Mutating a minibinder against a Nocardia NTF2 family protein

The target is a nuclear transport factor 2 (NTF2) family protein from Nocardia, or possibly one domain of it.

Target sequence: MTIAHPDSTAAELEVRDLLGRCALCADEGHAEEYRNFYSEDAVWETGDTRQAGIAELVAAAVERRRTGVSGPGSHTRHVITTLAVTIDGPKAQAVSYLQFYRNTHATPVLALIMRYSDELCRGDDGWKITHRRITPG

Starting binder, a 93-residue helical minibinder: ESERDRRRAERMLRFFEDAFQFFADARAEAEADGDPNYVKALVENRERFADYYRRFLAALRAGRSIRFLLRIARSARRLMSQFGFFGSSFLDP

Modelled complex:
Amino acid sequence: MTIAHPDSTAAELEVRDLLGRCALCADEGHAEEYRNFYSEDAVWETGDTRQAGIAELVAAAVERRRTGVSGPGSHTRHVITTLAVTIDGPKAQAVSYLQFYRNTHATPVLALIMRYSDELCRGDDGWKITHRRITPG
Amino acid sequence: ESERDRRRAERMLRFFEDAFQFFADARAEAEADGDPNYVKALVENRERFADYYRRFLAALRAGRSIRFLLRIARSARRLMSQFGFFGSSFLDP
């Protein structure tokens, strides 16, 4: 028997997968791959600071890799957990906790916990994060 | 207005002081944990942060506007967010 899944169920799985792959990209991907996860006009908001537009987000990711804060070879990991997703047609919201570990090739240390509050939109290229608000966890 | 701007500049200076203390403390912790990669990241980003501080002090000495000073301080704070350090608001309530 073939059961048709509700549109919101399939969308939820796609959003959850996107967020997981985004975290893997932060750990293992090239900085330009952020374009696969964030919309052209995406905003990262942390406290009273902002990074706006994919070019700025990519440039910041490049700097984090160069200085060793995160990314390939840094021995750090973004572990996204406590994830809740709400679908509203072509829009979605997600809340999660980031556990950020350092020294993962040896005795791992939990360096920080952050709370992500995300807005996403589905376009022709699939789901993309349009706004990520980051607050202390 | 001038008094408000002075208070804001003082809060921005305290942010820089607190951030330098954070870098010192975080480095010591990473060294004790045997995490040389993270020590390197802290050292590199402290140098980037120190550049913002030098530019802030130069702008303050030159009498630049509070809006100009805020731009520098906010860029420095954005750098610090990589380490989970936020500090207090630069603005009054």

The site on the target spans a strand and turn from T46 to Q51, a helix and loop from E63 to V69, and a surface of neighbouring strands that includes R102, V109, M114 and P136. All structures and binding effects described here are computed, not measured. Each variant is compared with the parent sequence, the best design up to that point, and mutations always refer to the binder.

1. K40W is predicted to bind much more weakly. K40, in helix 2, only grazes target T67, yet with tryptophan there the binder can no longer be placed reliably. A bulky ring may fit poorly where a flexible lysine did, but so slight a contact does not explain the loss. The starting design remains the parent sequence.

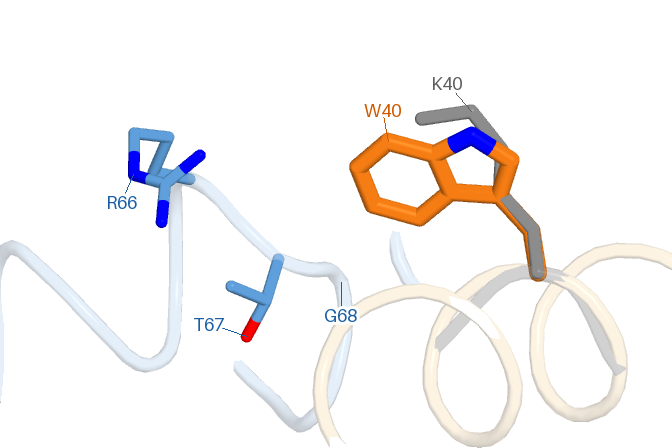
K40W overlaid on the parent's pose near target R66, T67 and G68, with the old side chain gray, the new one orange and target residues blue. Only one of the repeated predictions is pictured each time, with dashes for its possible hydrogen bonds; a bond that most other predictions lack is treated as absent in the text.

2. D35F is expected to hurt binding severely. D35, in the loop before helix 2, forms a salt bridge with target R102 and lies against target N103. Phenylalanine removes the charge and adds bulk beside these polar residues, and either could be why no dependable complex emerges. The mutation is dropped.

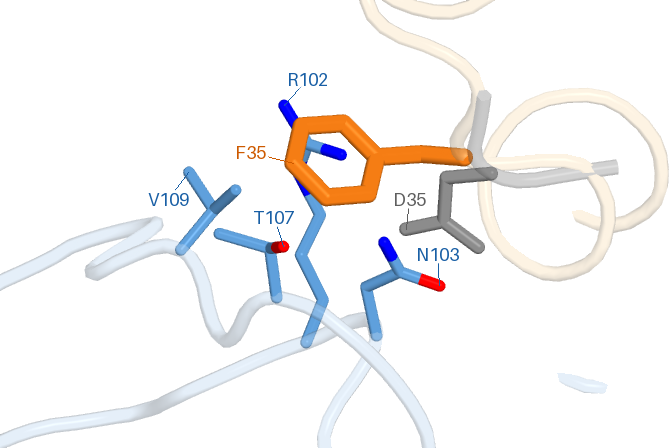
D35F overlaid on the parent's pose, with target R102, N103, T107 and V109.

3. With R78L, the modelled interface improves. R78, in helix 3, touches target T49 and Q51, hydrogen-bonds to the backbone of target R50 and pairs with target E56. Leucine keeps only the contact with Q51, while binder R74 comes to rest on target T49. A compact nonpolar side chain may suit this strand because it is cheaper to desolvate and immobilize than arginine. This variant becomes the parent sequence.

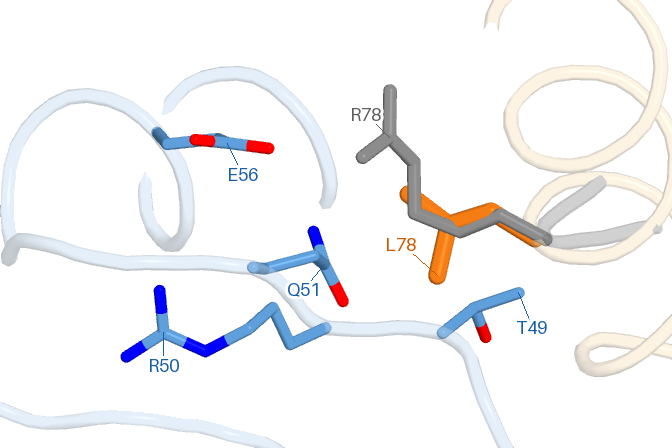
R78L beside target T49, R50, Q51 and E56.

4. E44I/R77Q/F86W is predicted to bind more tightly. In helix 2, I44 gives up glutamate's salt bridge to target R66 but stays against target T67. In helix 3, Q77 gives up arginine's salt bridge to target D48 but stays against target T49. W86, in the C-terminal loop, sets a larger ring on the same target residues as phenylalanine (T46, M114 and P136), and binder S89 gains a hydrogen bond to target D48. Better nonpolar burial is a plausible cause, though no single mutation can be credited. All three are carried forward in the new parent sequence.

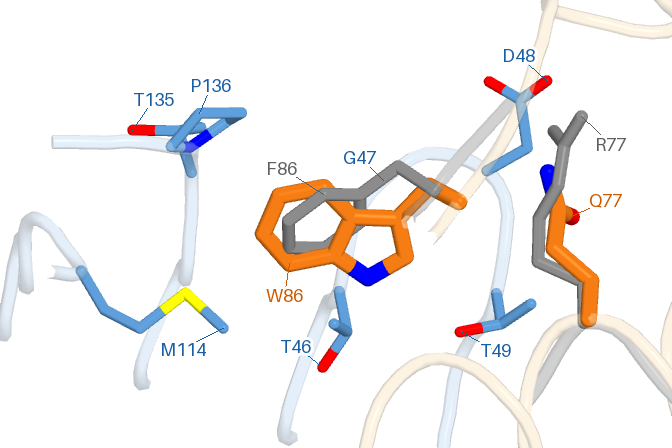
F86W and R77Q, with target T46 to T49, M114, T135 and P136.

5. Predicted binding is sharply reduced by A30D/Y38E/R48M, and the variant finds no reliable placement. In the parent, A30 just reaches target R102, Y38 rests against it, and binder R48 sits near the like-charged target R66. Adding acids near R102 and removing a repulsion look sensible on paper. Losing the tyrosine ring or crowding acids around binder D33 and D35 may outweigh any benefit, but the effects cannot be separated. The parent sequence stands.

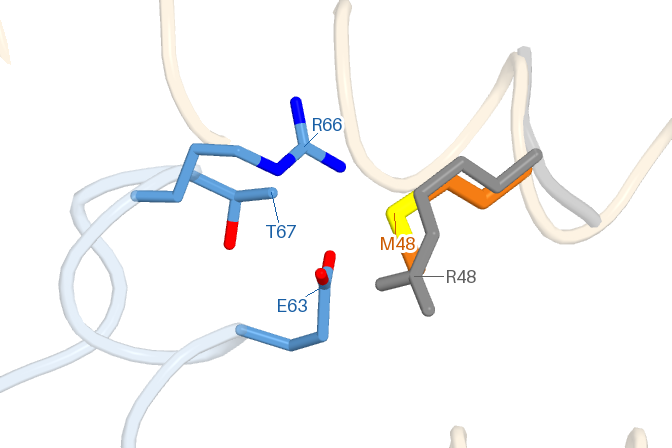
R48M overlaid on the parent's pose, near target E63, R66 and T67.

6. Q77H is predicted to be deleterious. Histidine touches target T49 as glutamine does, but binder L78 loses its contact with that threonine, while binder R74 gains one and binder L91 settles against target D48. The stiffer ring may disturb how helix 3 sits on the strand. Glutamine is retained.

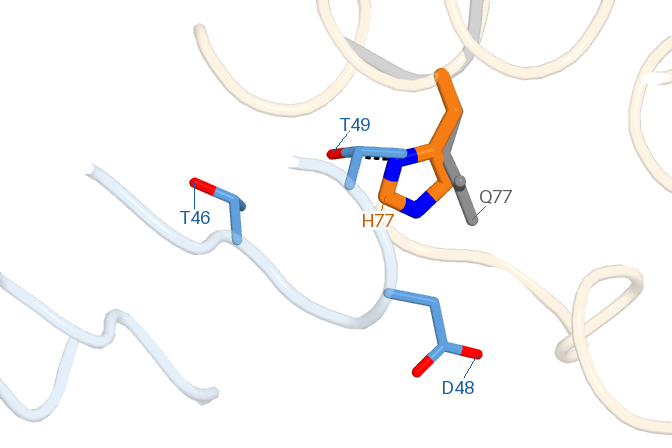
Q77H beside target T46, D48 and T49.

7. A76G leaves predicted binding unchanged. Neither residue at this helix 3 position makes lasting contact with the target, and the only difference is that binder W86 also meets target G47. Glycine usually destabilizes a helix, but no cost is apparent here. The parent sequence keeps its alanine.

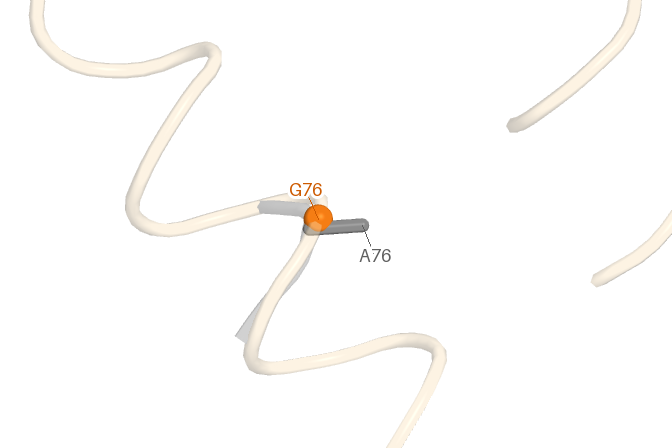
A76G, with no target residue close enough to be drawn.

8. With D33S/L78E/Q82L, the modelled interface deteriorates badly, leaving no trustworthy arrangement of the two chains. Serine cannot form the salt bridge that D33, in helix 1, makes with target R102. Glutamate puts a charge where L78 covers target T49 and Q51, and leucine replaces the polar Q82 against target R64 and V69. Any of these could be responsible, and none is kept.

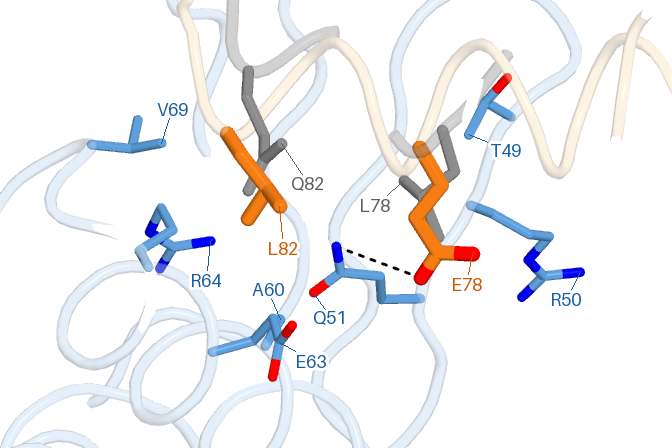
Q82L and L78E overlaid on the parent's pose, with target T49 to Q51, A60, E63, R64 and V69.

9. P36S/S81F/Q82D is predicted to be neutral. Position 36 stays clear of the target. In helix 3, F81 extends serine's contact with target T46 to T49, while D82 leaves target V69 and forms a salt bridge with target R64. Elsewhere, binder D35 gains a hydrogen bond to the backbone of target N103, but binder D33 and Q77 lose touch with target V109 and T49, respectively. Gains and losses may cancel, and the parent sequence is unchanged.

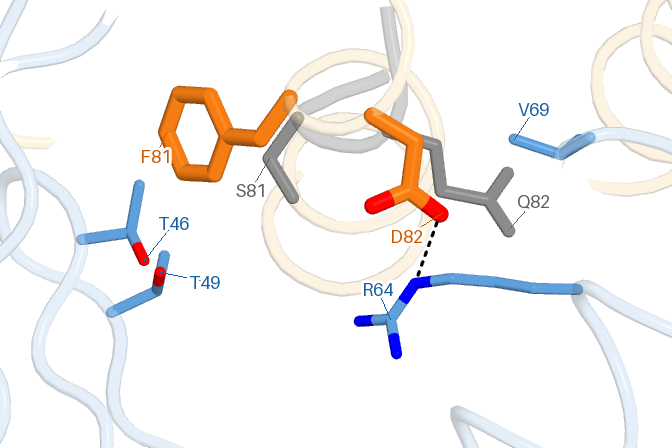
Q82D and S81F, with target T46, T49, R64 and V69.

10. A9V is expected neither to help nor to hurt. This helix 1 position has no persistent target contact as either alanine or valine, so the added nonpolar bulk has nothing on the target to cover. It is not adopted.

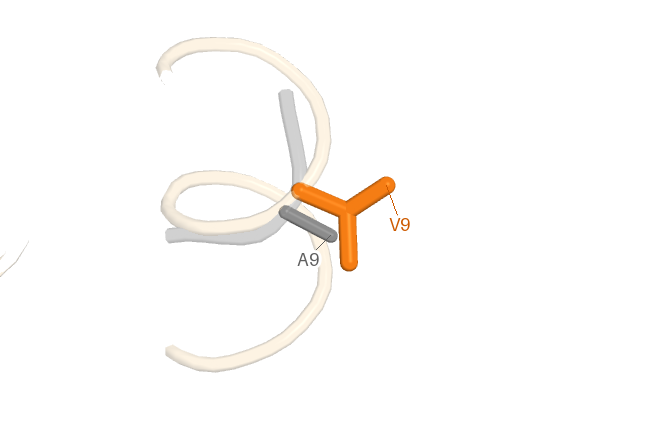
A9V, with no target residue within drawing range.

11. D33F/Q82P/F90I is predicted to bind far more weakly. F33 lies against target T107 and V109 but cannot pair with target R102. P82 keeps target V69 and loses R64, and proline may also distort helix 3. In the C-terminal loop, I90 lacks the backbone hydrogen bond that F90 makes to target D48. The lost charge at 33 is a suspect, as in variant 8, but both variants also alter position 82. The parent sequence is retained.

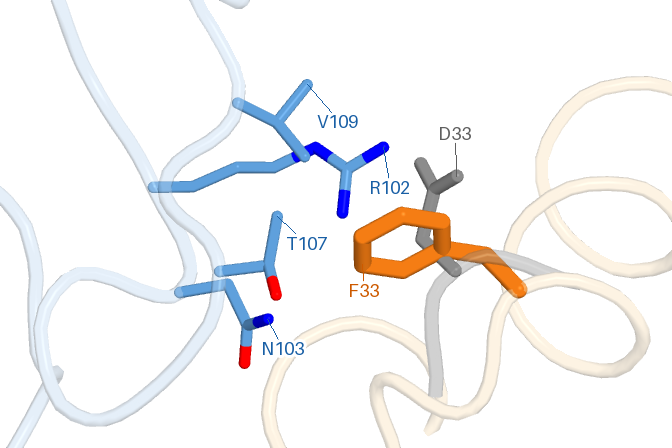
D33F among target R102, N103, T107 and V109.

12. Predicted binding is reduced by A30E/S81Y/L91I. E30 forms a salt bridge with target R102, but binder D33 loses both its own bridge to that arginine and its contact with target V109. Y81 spreads over target T46, G47 and T49 and hydrogen-bonds to the backbone of target D48, while I91 loses leucine's faint contact with D48. Binder A41 also leaves target V69. The new contacts seem to displace established ones instead of adding to them, and the variant is set aside.

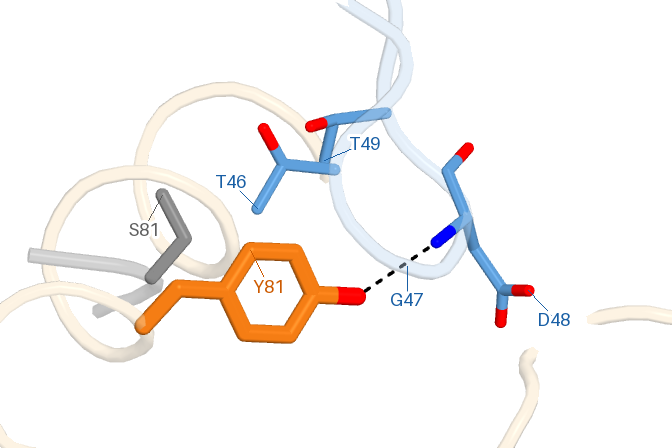
S81Y against target T46, G47, D48 and T49.

13. For D18Q/Q82D/L91N, predicted binding is unchanged. Position 18, in helix 1, is away from the interface, and N91 gives up only a marginal contact with target D48. D82 again trades contact with target V69 for a salt bridge to target R64, with no evident net gain. The parent sequence stays.

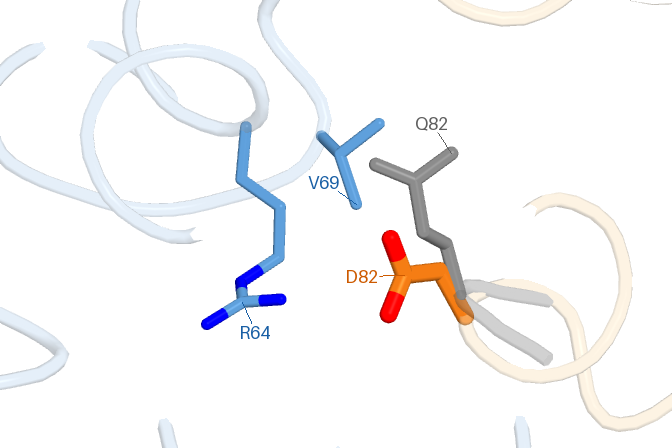
Q82D beside target R64 and V69.

14. A41V/F83W/F90K is predicted to be strongly deleterious. V41, in helix 2, still meets target G68 and V69, but W83, in helix 3, only skims target V69 and L112, whereas phenylalanine sits firmly on V69. K90 loses the backbone hydrogen bond to target D48, and binder N45 and S89 lose their hydrogen bonds to target T67 and D48, respectively. Enlarging side chains around V69 may pry the surfaces apart, although the lysine could also contribute. None of the mutations is kept.

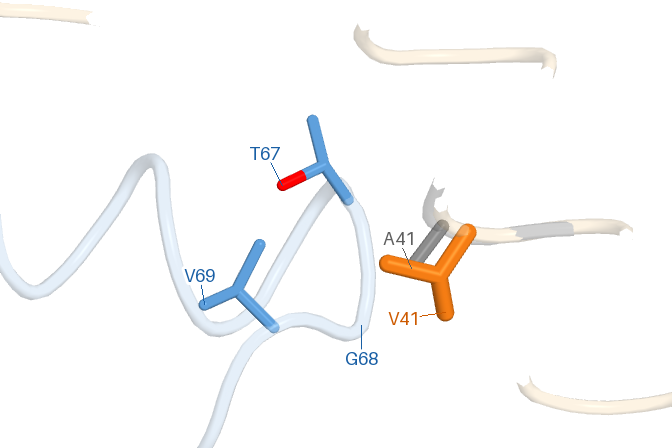
A41V facing target T67, G68 and V69.

15. Q82D alone is predicted to be neutral. Aspartate pairs with target R64 and lets go of V69, and binder W86 gains contact with target I134. In agreement with variants 9 and 13, the salt bridge appears to be worth about as much as the glutamine contact it replaces. Q82 remains in the parent sequence.

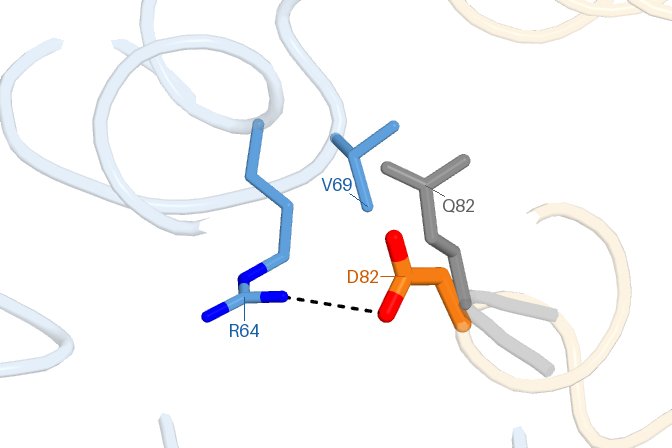
Q82D as a single mutation, with target R64 and V69.

16. With W86M/S89G/F90Y, the modelled interface neither improves nor deteriorates. The flexible M86 keeps tryptophan's target partners, T46, M114 and P136, and also reaches G47, I134 and T135. G89 and Y90 both lose their hydrogen bonds to target D48. Either those bonds matter little or methionine's wider reach compensates, and position 86 apparently need not be aromatic. The variant is not carried forward.

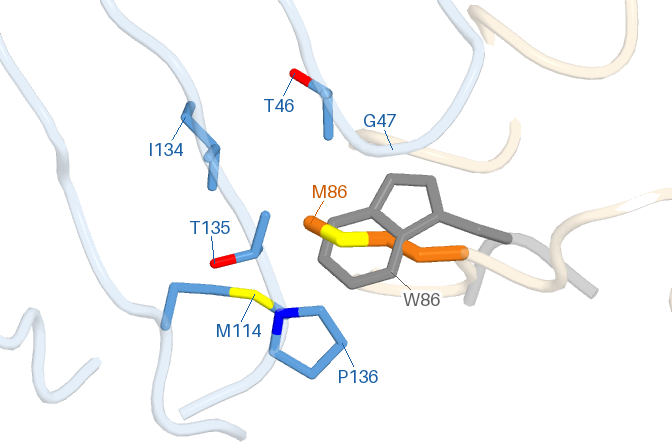
W86M with target T46, G47, M114, I134, T135 and P136.

17. D35N is predicted to bind much more weakly, with no dependable position for the binder. Asparagine is nearly the size and shape of aspartate but cannot form its salt bridge with target R102. Together with D35F, this suggests that the negative charge itself is needed, and that bulk alone does not account for the earlier loss. Aspartate is retained.

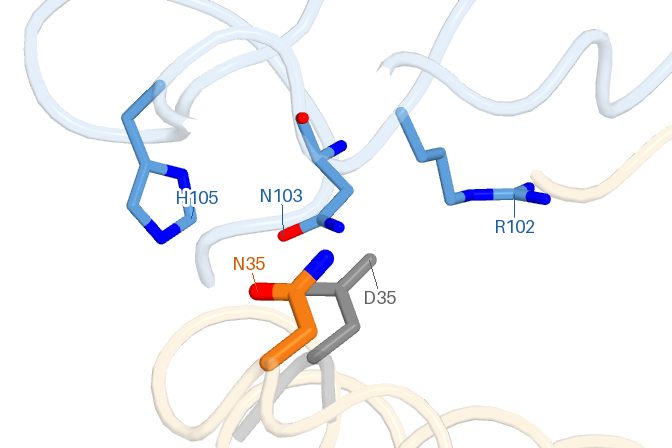
D35N overlaid on the parent's pose, near target R102, N103 and H105.

18. I44V/F90L/L91T is expected to make little difference. The shorter V44 still lies against target T67. L90 preserves the hydrogen bond to target D48, which is made by the backbone and needs no ring, and T91 brushes D48 as leucine does. With the contacts essentially preserved, the parent sequence stands.

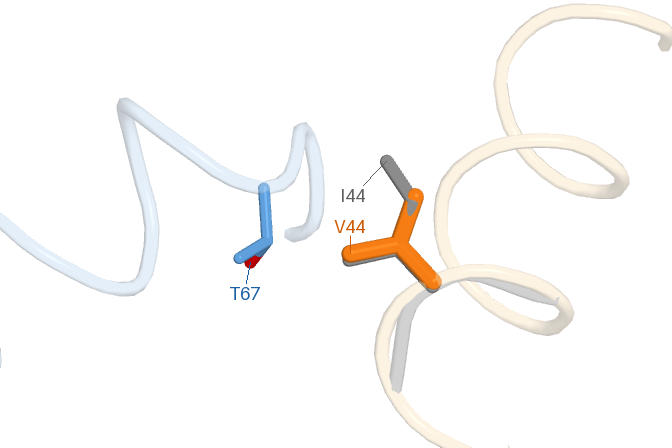
I44V against target T67.

The best design overall is variant 4, which carries E44I/R77Q/R78L/F86W. It is predicted to bind much more tightly than the starting design, and its interface is modelled with confidence.

Final sequence: ESERDRRRAERMLRFFEDAFQFFADARAEAEADGDPNYVKALVINRERFADYYRRFLAALRAGRSIRFLLRIARSAQLLMSQFGFWGSSFLDP

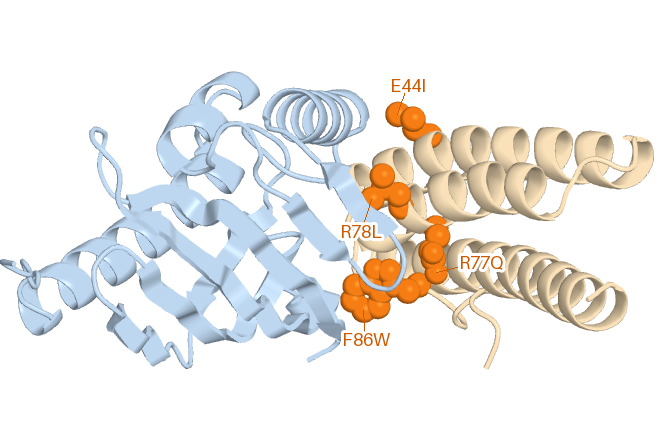
The final complex, with the target pale blue, the binder pale orange and the side chains that differ from the start as orange spheres.

The predictions favor a binder anchored by negative charge at target R102. Aspartate at binder position 35 has the clearest support, and D33 and the ring of Y38 are worth preserving, though each was changed only alongside other mutations. Variants that add an acid at position 30 fare worse.

Along the target strand at T49 and Q51, the predictions favor uncharged side chains: leucine over arginine at binder position 78, and glutamine over histidine at 77. Target T46, M114 and P136 accommodate a large hydrophobic residue at position 86, such as tryptophan or methionine. Around target T67 to V69, the favored arrangement is a branched nonpolar residue at 44, the hydrogen-bonding N45, a small A41 and the ring of F83. Position 82 accepts glutamine or aspartate, and binder residues 89 to 91 tolerate several substitutions.

The predictions argue against neutralizing D35, placing tryptophan at 40, and combinations that enlarge positions 41 and 83 or put leucine or proline at 82. They also give no reason to pursue salt bridges for their own sake, since both improving variants give some up, and new ones bring no predicted gain.